Shaping a nanobody against a Streptomyces monooxygenase

How does a nanobody hold a surface that mixes charges, small hydrophobic side chains and exposed backbone? Each calls for different chemistry, and burying a polar group without a partner carries a cost. That is the problem posed by this site on the antibiotic biosynthesis monooxygenase of Streptomyces sp. GS7. All structures and outcomes here are computed, and no affinity is measured.

Target: MQVMVRYTFRPERVDESVALLHAVHADLERARPRGQRYETCRLDGSGSFPALITSDGDPVAAPHHQLASFHRYLAALSEVCSEQPVATCVDEVGSYRPWETWA

Starting nanobody: QVQLVESGGGLVQAGGSLRLSCAASGFTGSIIAMRWYRQAPGKEREWVAAISSRNGKTYYADSVKGRFTISRDNAKNTVYLQMNSLKPEDTAVYYCNVTEMDPDGRLSFYWGQGTQVTVSA

Here is the predicted structure of the unmutated complex.
Amino acid sequence: MQVMVRYTFRPERVDESVALLHAVHADLERARPRGQRYETCRLDGSGSFPALITSDGDPVAAPHHQLASFHRYLAALSEVCSEQPVATCVDEVGSYRPWETWA
Amino acid sequence: QVQLVESGGGLVQAGGSLRLSCAASGFTGSIIAMRWYRQAPGKEREWVAAISSRNGKTYYADSVKGRFTISRDNAKNTVYLQMNSLKPEDTAVYYCNVTEMDPDGRLSFYWGQGTQVTVSA
């Protein structure tokens, strides 16, 4: 199952929100949970941060929900967001990974 | 006015049992997930258990598997945590957490006030 969640932060709270998201992604890199992809981007020059989250299980139990860093992020949302996060179900149309170096 | 009301906490001896309740009301959207967290003094809040509102599947942290059971009563919008074989390290404030989604996909996250569980040796 794949979901896009758009987070929108107050301009003055963007640096704080990015720090919280960095902690989430650092914990994901350390824990390396199976069956999950989690990518967060910032739309250029904005307070809008789409996250693309893929899980092979029930989203309620997706591995990032078990992280203390994600709990801290969720607890901050009412203060740092300028609007509610919006979830949209999506289907992957294609994927390409150009990060490999020459053999 | 969304409200989460936790109850059922208290003092119990090691090996004992408690049943926590979290009654949810005032939601205008769909409740898609209900969870229990706990926070011991001086520690970060940690996830304990979750139940999907969609299919009723249950999930547990390793530290509580086999001892704790999460369940729900959809008619009452109430989630329960049955805690058996309690240990002193289960001492914490237990928080209910709910995710609501409206028809446009807007997410809201709610926390209860917490209920104290104290397990004496």

Numbering runs sequentially along each chain, without an antibody scheme. At the start, the binder's CDR2 meets the target loop around D58, its framework rests against the helix carrying H71, and its CDR3 pairs with the backbone of target P85 and A87. Mutations are always in the binder, and each variant is compared with the template, the best design so far.

What does R54N do in CDR2, where the arginine only grazes target M1, D58 and P59?

Prediction: binding is weaker, and no reliable pose emerges. Such light contacts explain little, though the positive charge may help near the acidic target D58.

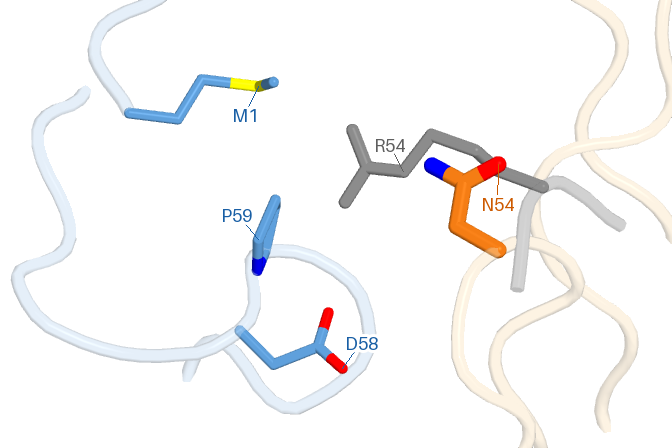
R54N beside target M1, D58 and P59, with the old side chain gray, the new one orange and target residues blue. Each close-up shows one of several predicted models, with close polar atoms joined by dashes; some don't hold up in repeat predictions, and the text doesn't count them.

How does CDR3 respond to D104E/L107H? Binder D104 skims target V86, while L107 forms a backbone hydrogen bond with target P85 and packs against P85 and A87.

Prediction: much weaker binding, with an uncertain pose. Polar histidine may suit that nonpolar patch poorly, but the two mutations cannot be separated.

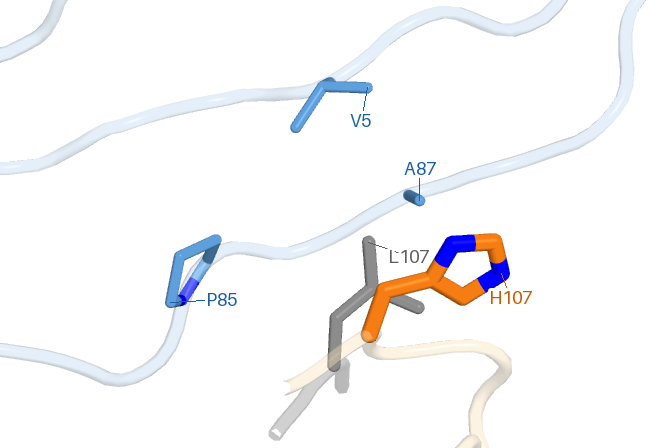
L107H with target V5, P85 and A87.

Binder R106 lies against target Q84. What follows from R106L?

Prediction: binding weakens sharply, and the binder cannot be placed reliably. A long, polar-tipped side chain may suit the glutamine better, though this contact hardly explains so large an effect.

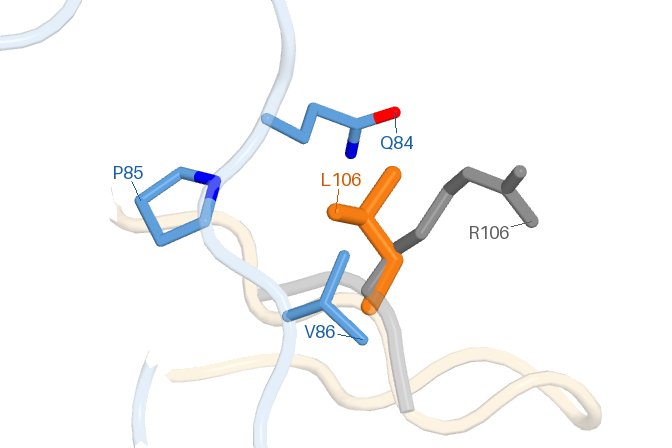
R106L, laid onto the template's pose, with target Q84, P85 and V86.

In CDR2, S52 hydrogen-bonds to target D58. What happens with S52N?

Prediction: binding is stronger, and this variant becomes the template. Asparagine keeps the bond and packs against target D58 and V60, while binder Y59 gains its own bond to D58. The longer side chain probably fills space while remaining a hydrogen-bond donor.

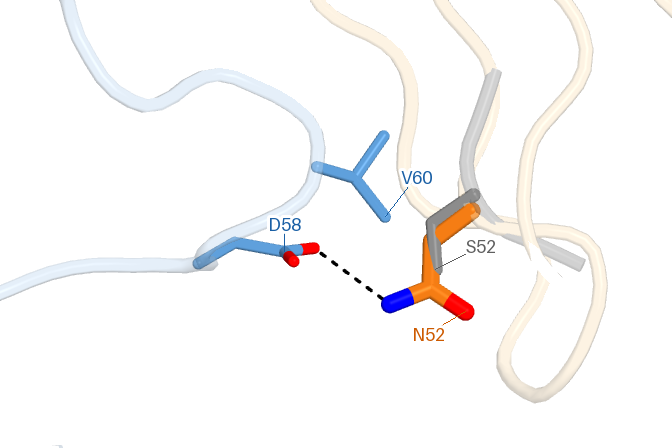
S52N with target D58 and V60.

What about R35K/A50G? In CDR1, R35 hydrogen-bonds to target H65 and the backbone of V60; in CDR2, A50 just brushes that valine.

Prediction: the pair gives weaker binding. The pose shifts, K35 packs against target V60 without either bond, and binder G105 switches its backbone partner from target A87 to C89. Lysine may be unable to bridge two groups as arginine does, although A50G could also contribute.

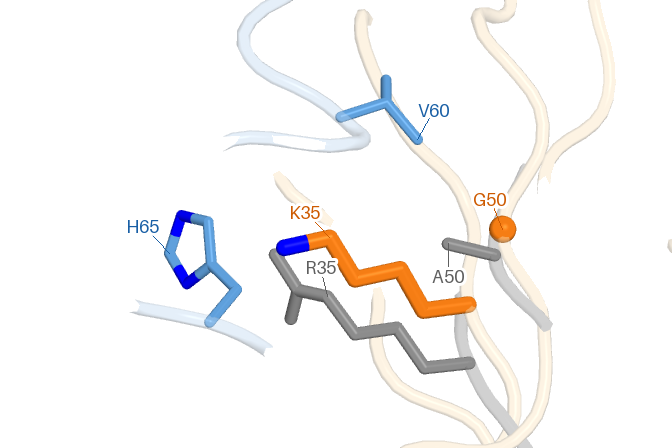
R35K/A50G with target V60 and H65.

Binder N55 now makes only glancing contact with target D58. How does N55R fare?

Prediction: far weaker binding, without a dependable pose. Opposite charges might be expected to attract, and the contacts leave this result unexplained.

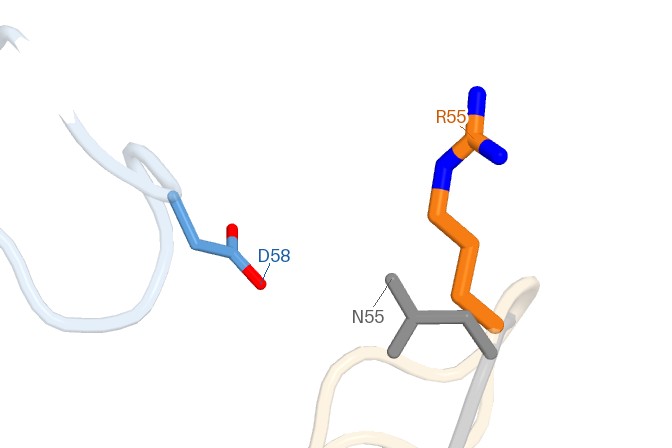
N55R with target D58.

What comes of I51F/N52E? Binder I51 scarcely reaches target V60, while N52 bonds to target D58 and packs against D58 and V60.

Prediction: binding is much weaker, and no pose is convincing. Glutamate would replace a donor with a negative charge beside an aspartate, a plausible repulsion, but the bulkier F51 may share responsibility.

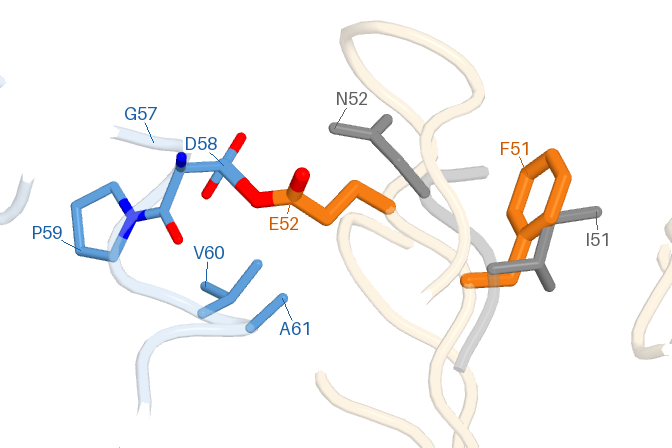
I51F/N52E with the target loop from G57 to A61.

Further along CDR2, K57 grazes target D58, and Y59 hydrogen-bonds to it while packing against D58 and A61. What does K57V/Y59F do?

Prediction: binding is much stronger, giving a new template. The pose shifts so that V57 meets target A61 and F59 lies against target A61, H65 and Q66. Binder R35 loses its hydrogen bonds, but framework Y37 gains one to the backbone of target H71 and packs against A75, and binder W47 reaches target A68. Together, the two nonpolar side chains seem to let the binder settle against the helices.

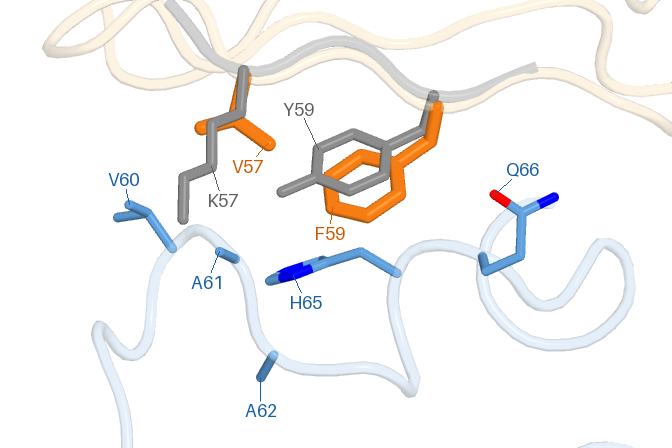
K57V/Y59F, the old binder laid onto the new pose, with target V60, A61, H65 and Q66.

Binder R35 now only skims target H71 and L74, and G105 pairs with the backbone of target A87. What is the effect of R35E/G105W?

Prediction: binding falls steeply, and the pose is unresolved. Tryptophan might crowd the backbone pairing, or glutamate might be buried without a partner; this variant cannot say which.

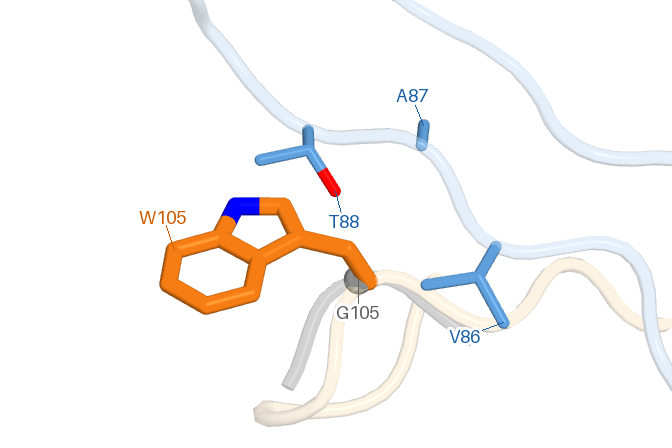
G105W, laid onto the template's pose, with target V86, A87 and T88.

And G105L alone, at that same backbone link to target A87?

Prediction: weaker binding. Leucine retains the hydrogen bond and packs against target A87, but binder L107 loses its contact there. A side chain at 105 may compete with its neighbour or strain a turn that suits glycine.

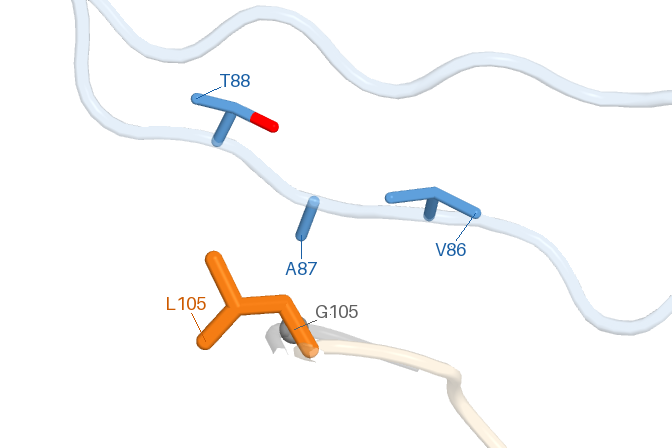
G105L with target V86, A87 and T88.

Binder F59 rests on target A61, H65 and Q66. What does restoring the hydroxyl with F59Y do?

Prediction: binding is weaker. Tyrosine keeps target H65 and Q66 but loses A61, while binder W47 and L107 lose their packing against target Q66 and A87, respectively. The hydroxyl appears to fit poorly here, suggesting that Y59F supplies at least part of the earlier gain.

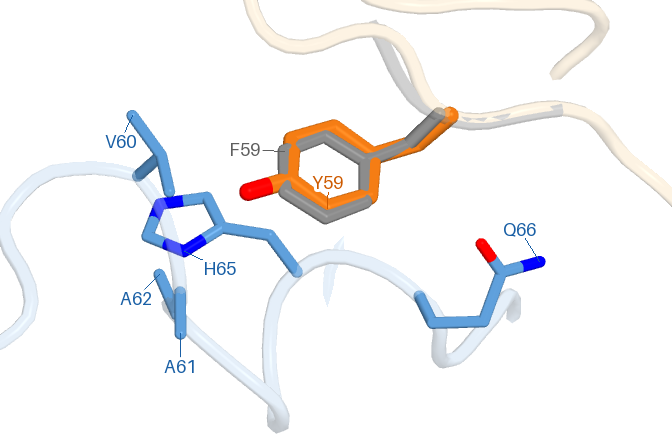
F59Y with target A61, H65 and Q66.

What happens with L107T, given that the leucine bonds to the backbone of target P85 and covers P85 and A87?

Prediction: a large loss of binding, with no trustworthy pose. Threonine, like histidine, is more polar than leucine, so this position probably needs hydrophobic coverage as well as its backbone bond.

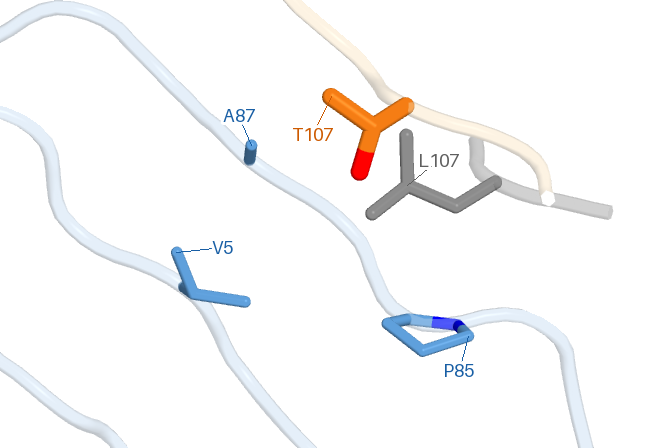
L107T with target V5, P85 and A87.

How does A50L/F59Y compare? Binder A50 now sits at the edge of target H71, and F59 contacts target A61, H65 and Q66.

Prediction: binding is far weaker. L50 packs against target V60 and A61, and Y59 bonds to target D58 again. The binder slips toward its earlier pose, losing the newer helix contacts of Y37 and W47, which the loop contacts apparently cannot replace.

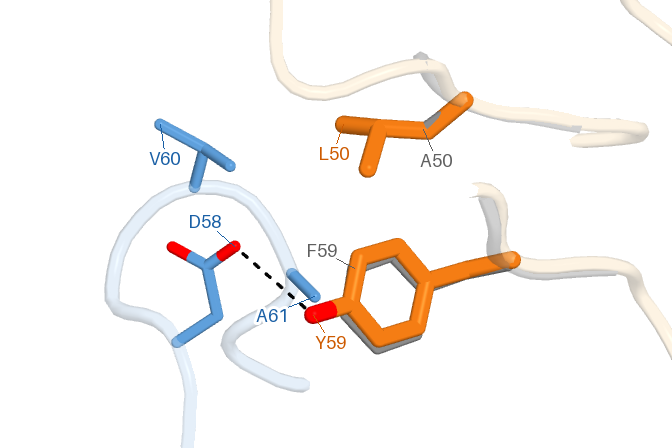
A50L/F59Y, the old binder laid onto the new pose, with target D58, V60 and A61.

What does R35Y make of the arginine's faint contact with target H71 and L74?

Prediction: binding is about the same, so the template stays. Tyrosine packs against both residues, and binder N52 regains a bond to target D58. Added contacts evidently need not bring a net gain.

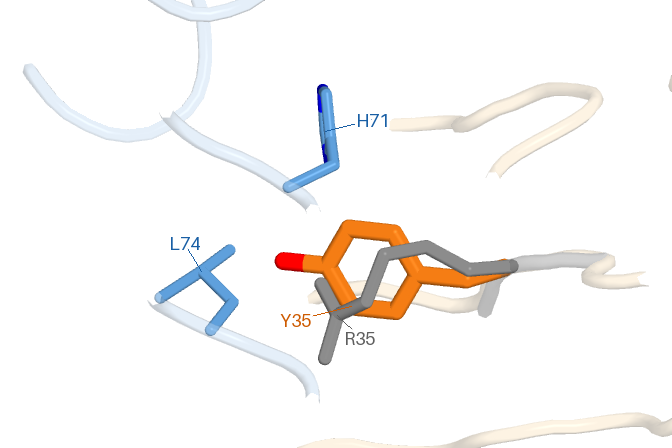
R35Y with target H71 and L74.

What results from F59Y/G105F, which changes both the ring against target A61, H65 and Q66 and the glycine paired with target A87?

Prediction: much weaker binding. F105 preserves the backbone bond, but Y59 returns to target D58, and the shifted pose again costs binder Y37 and W47 their newer helix contacts. Tyrosine may encourage that arrangement, although it does so here only alongside another mutation.

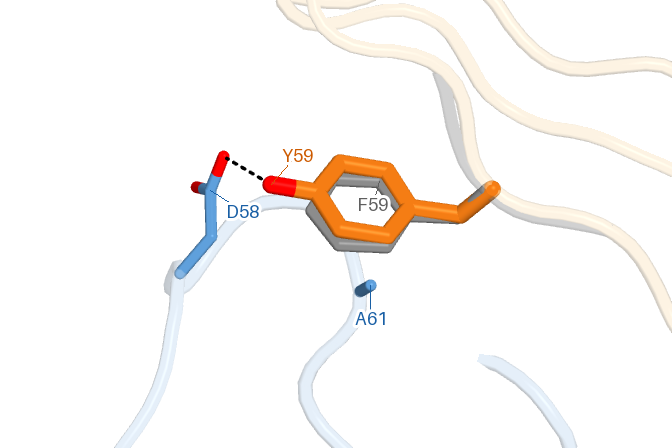
F59Y, the old binder laid onto the new pose, with target D58 and A61.

Suppose F59G removes the ring that lies on target A61, H65 and Q66. What then?

Prediction: binding drops greatly. Glycine hardly reaches target Q66, and the backbone bond to that residue passes from binder Y60 to T58. The ring's packing surface is the likely missing ingredient.

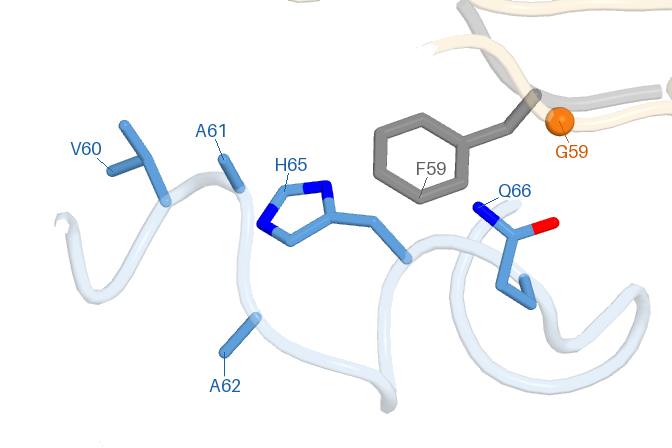
F59G with target A61, H65 and Q66.

In CDR3, F109 packs against target L77 and P85. How does F109V fare?

Prediction: binding is far weaker, and the binder's placement is uncertain. Valine is hydrophobic too, but probably too short to span both residues.

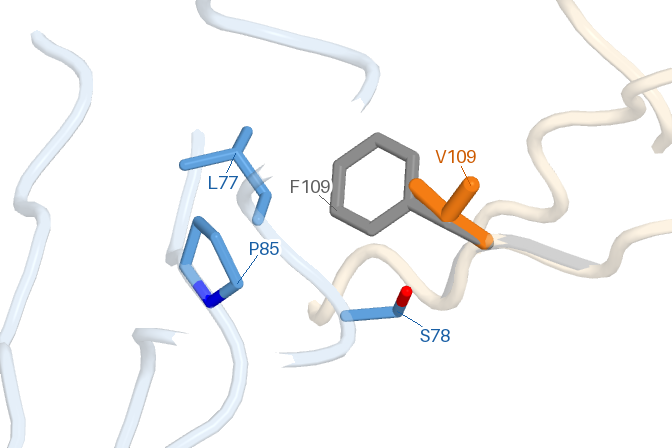
F109V with target L77, S78 and P85.

In the current template, binder N55 hydrogen-bonds to target D58. What does N55R do in this setting?

Prediction: binding is stronger, and the variant becomes the template. Arginine forms a salt bridge with target D58, binder N52 bonds to the backbone of target V60, and binder S53 packs against that valine. The same mutation gave much weaker predicted binding before K57V/Y59F. The shifted pose may now give arginine room, or losing K57 may relieve repulsion between nearby positive charges.

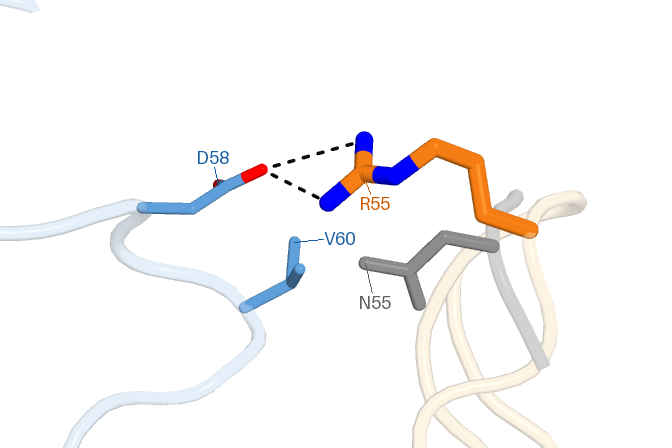
N55R with target D58 and V60.

This is the best design overall. It carries S52N, N55R, K57V and Y59F, has a confidently modelled interface, and is predicted to bind much more strongly than the start.

Final nanobody: QVQLVESGGGLVQAGGSLRLSCAASGFTGSIIAMRWYRQAPGKEREWVAAINSRRGVTFYADSVKGRFTISRDNAKNTVYLQMNSLKPEDTAVYYCNVTEMDPDGRLSFYWGQGTQVTVSA

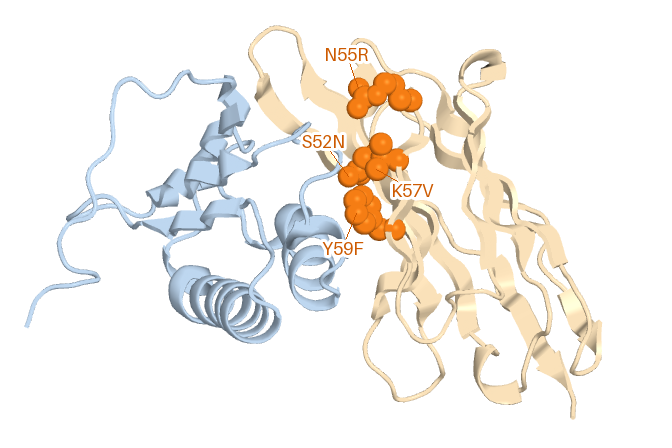
The whole final complex, with the target pale blue, the binder pale orange and side chains that differ from the start as orange spheres.

What, then, does this target want? In CDR2, the predictions favor asparagine at 52 beside target V60, and valine at 57 with phenylalanine at 59 over target A61. With that pair present, they favor arginine at 55 facing target D58. Framework Y37, W47 and W111, never varied here, supply aromatic contacts along the target helices from Q66 to S78.

In CDR3, they favor glycine at 105 and leucine at 107 for backbone pairing with target A87 and P85, arginine at 106 beside target Q84, and a large hydrophobic ring at 109 over target L77 and P85. They argue against bulk at 105, polar replacements at 107, shrinking 59 or 109, adding a hydroxyl at 59, and replacing R54 with asparagine. An acid at 52 is also suspect, though it appears only in a pair.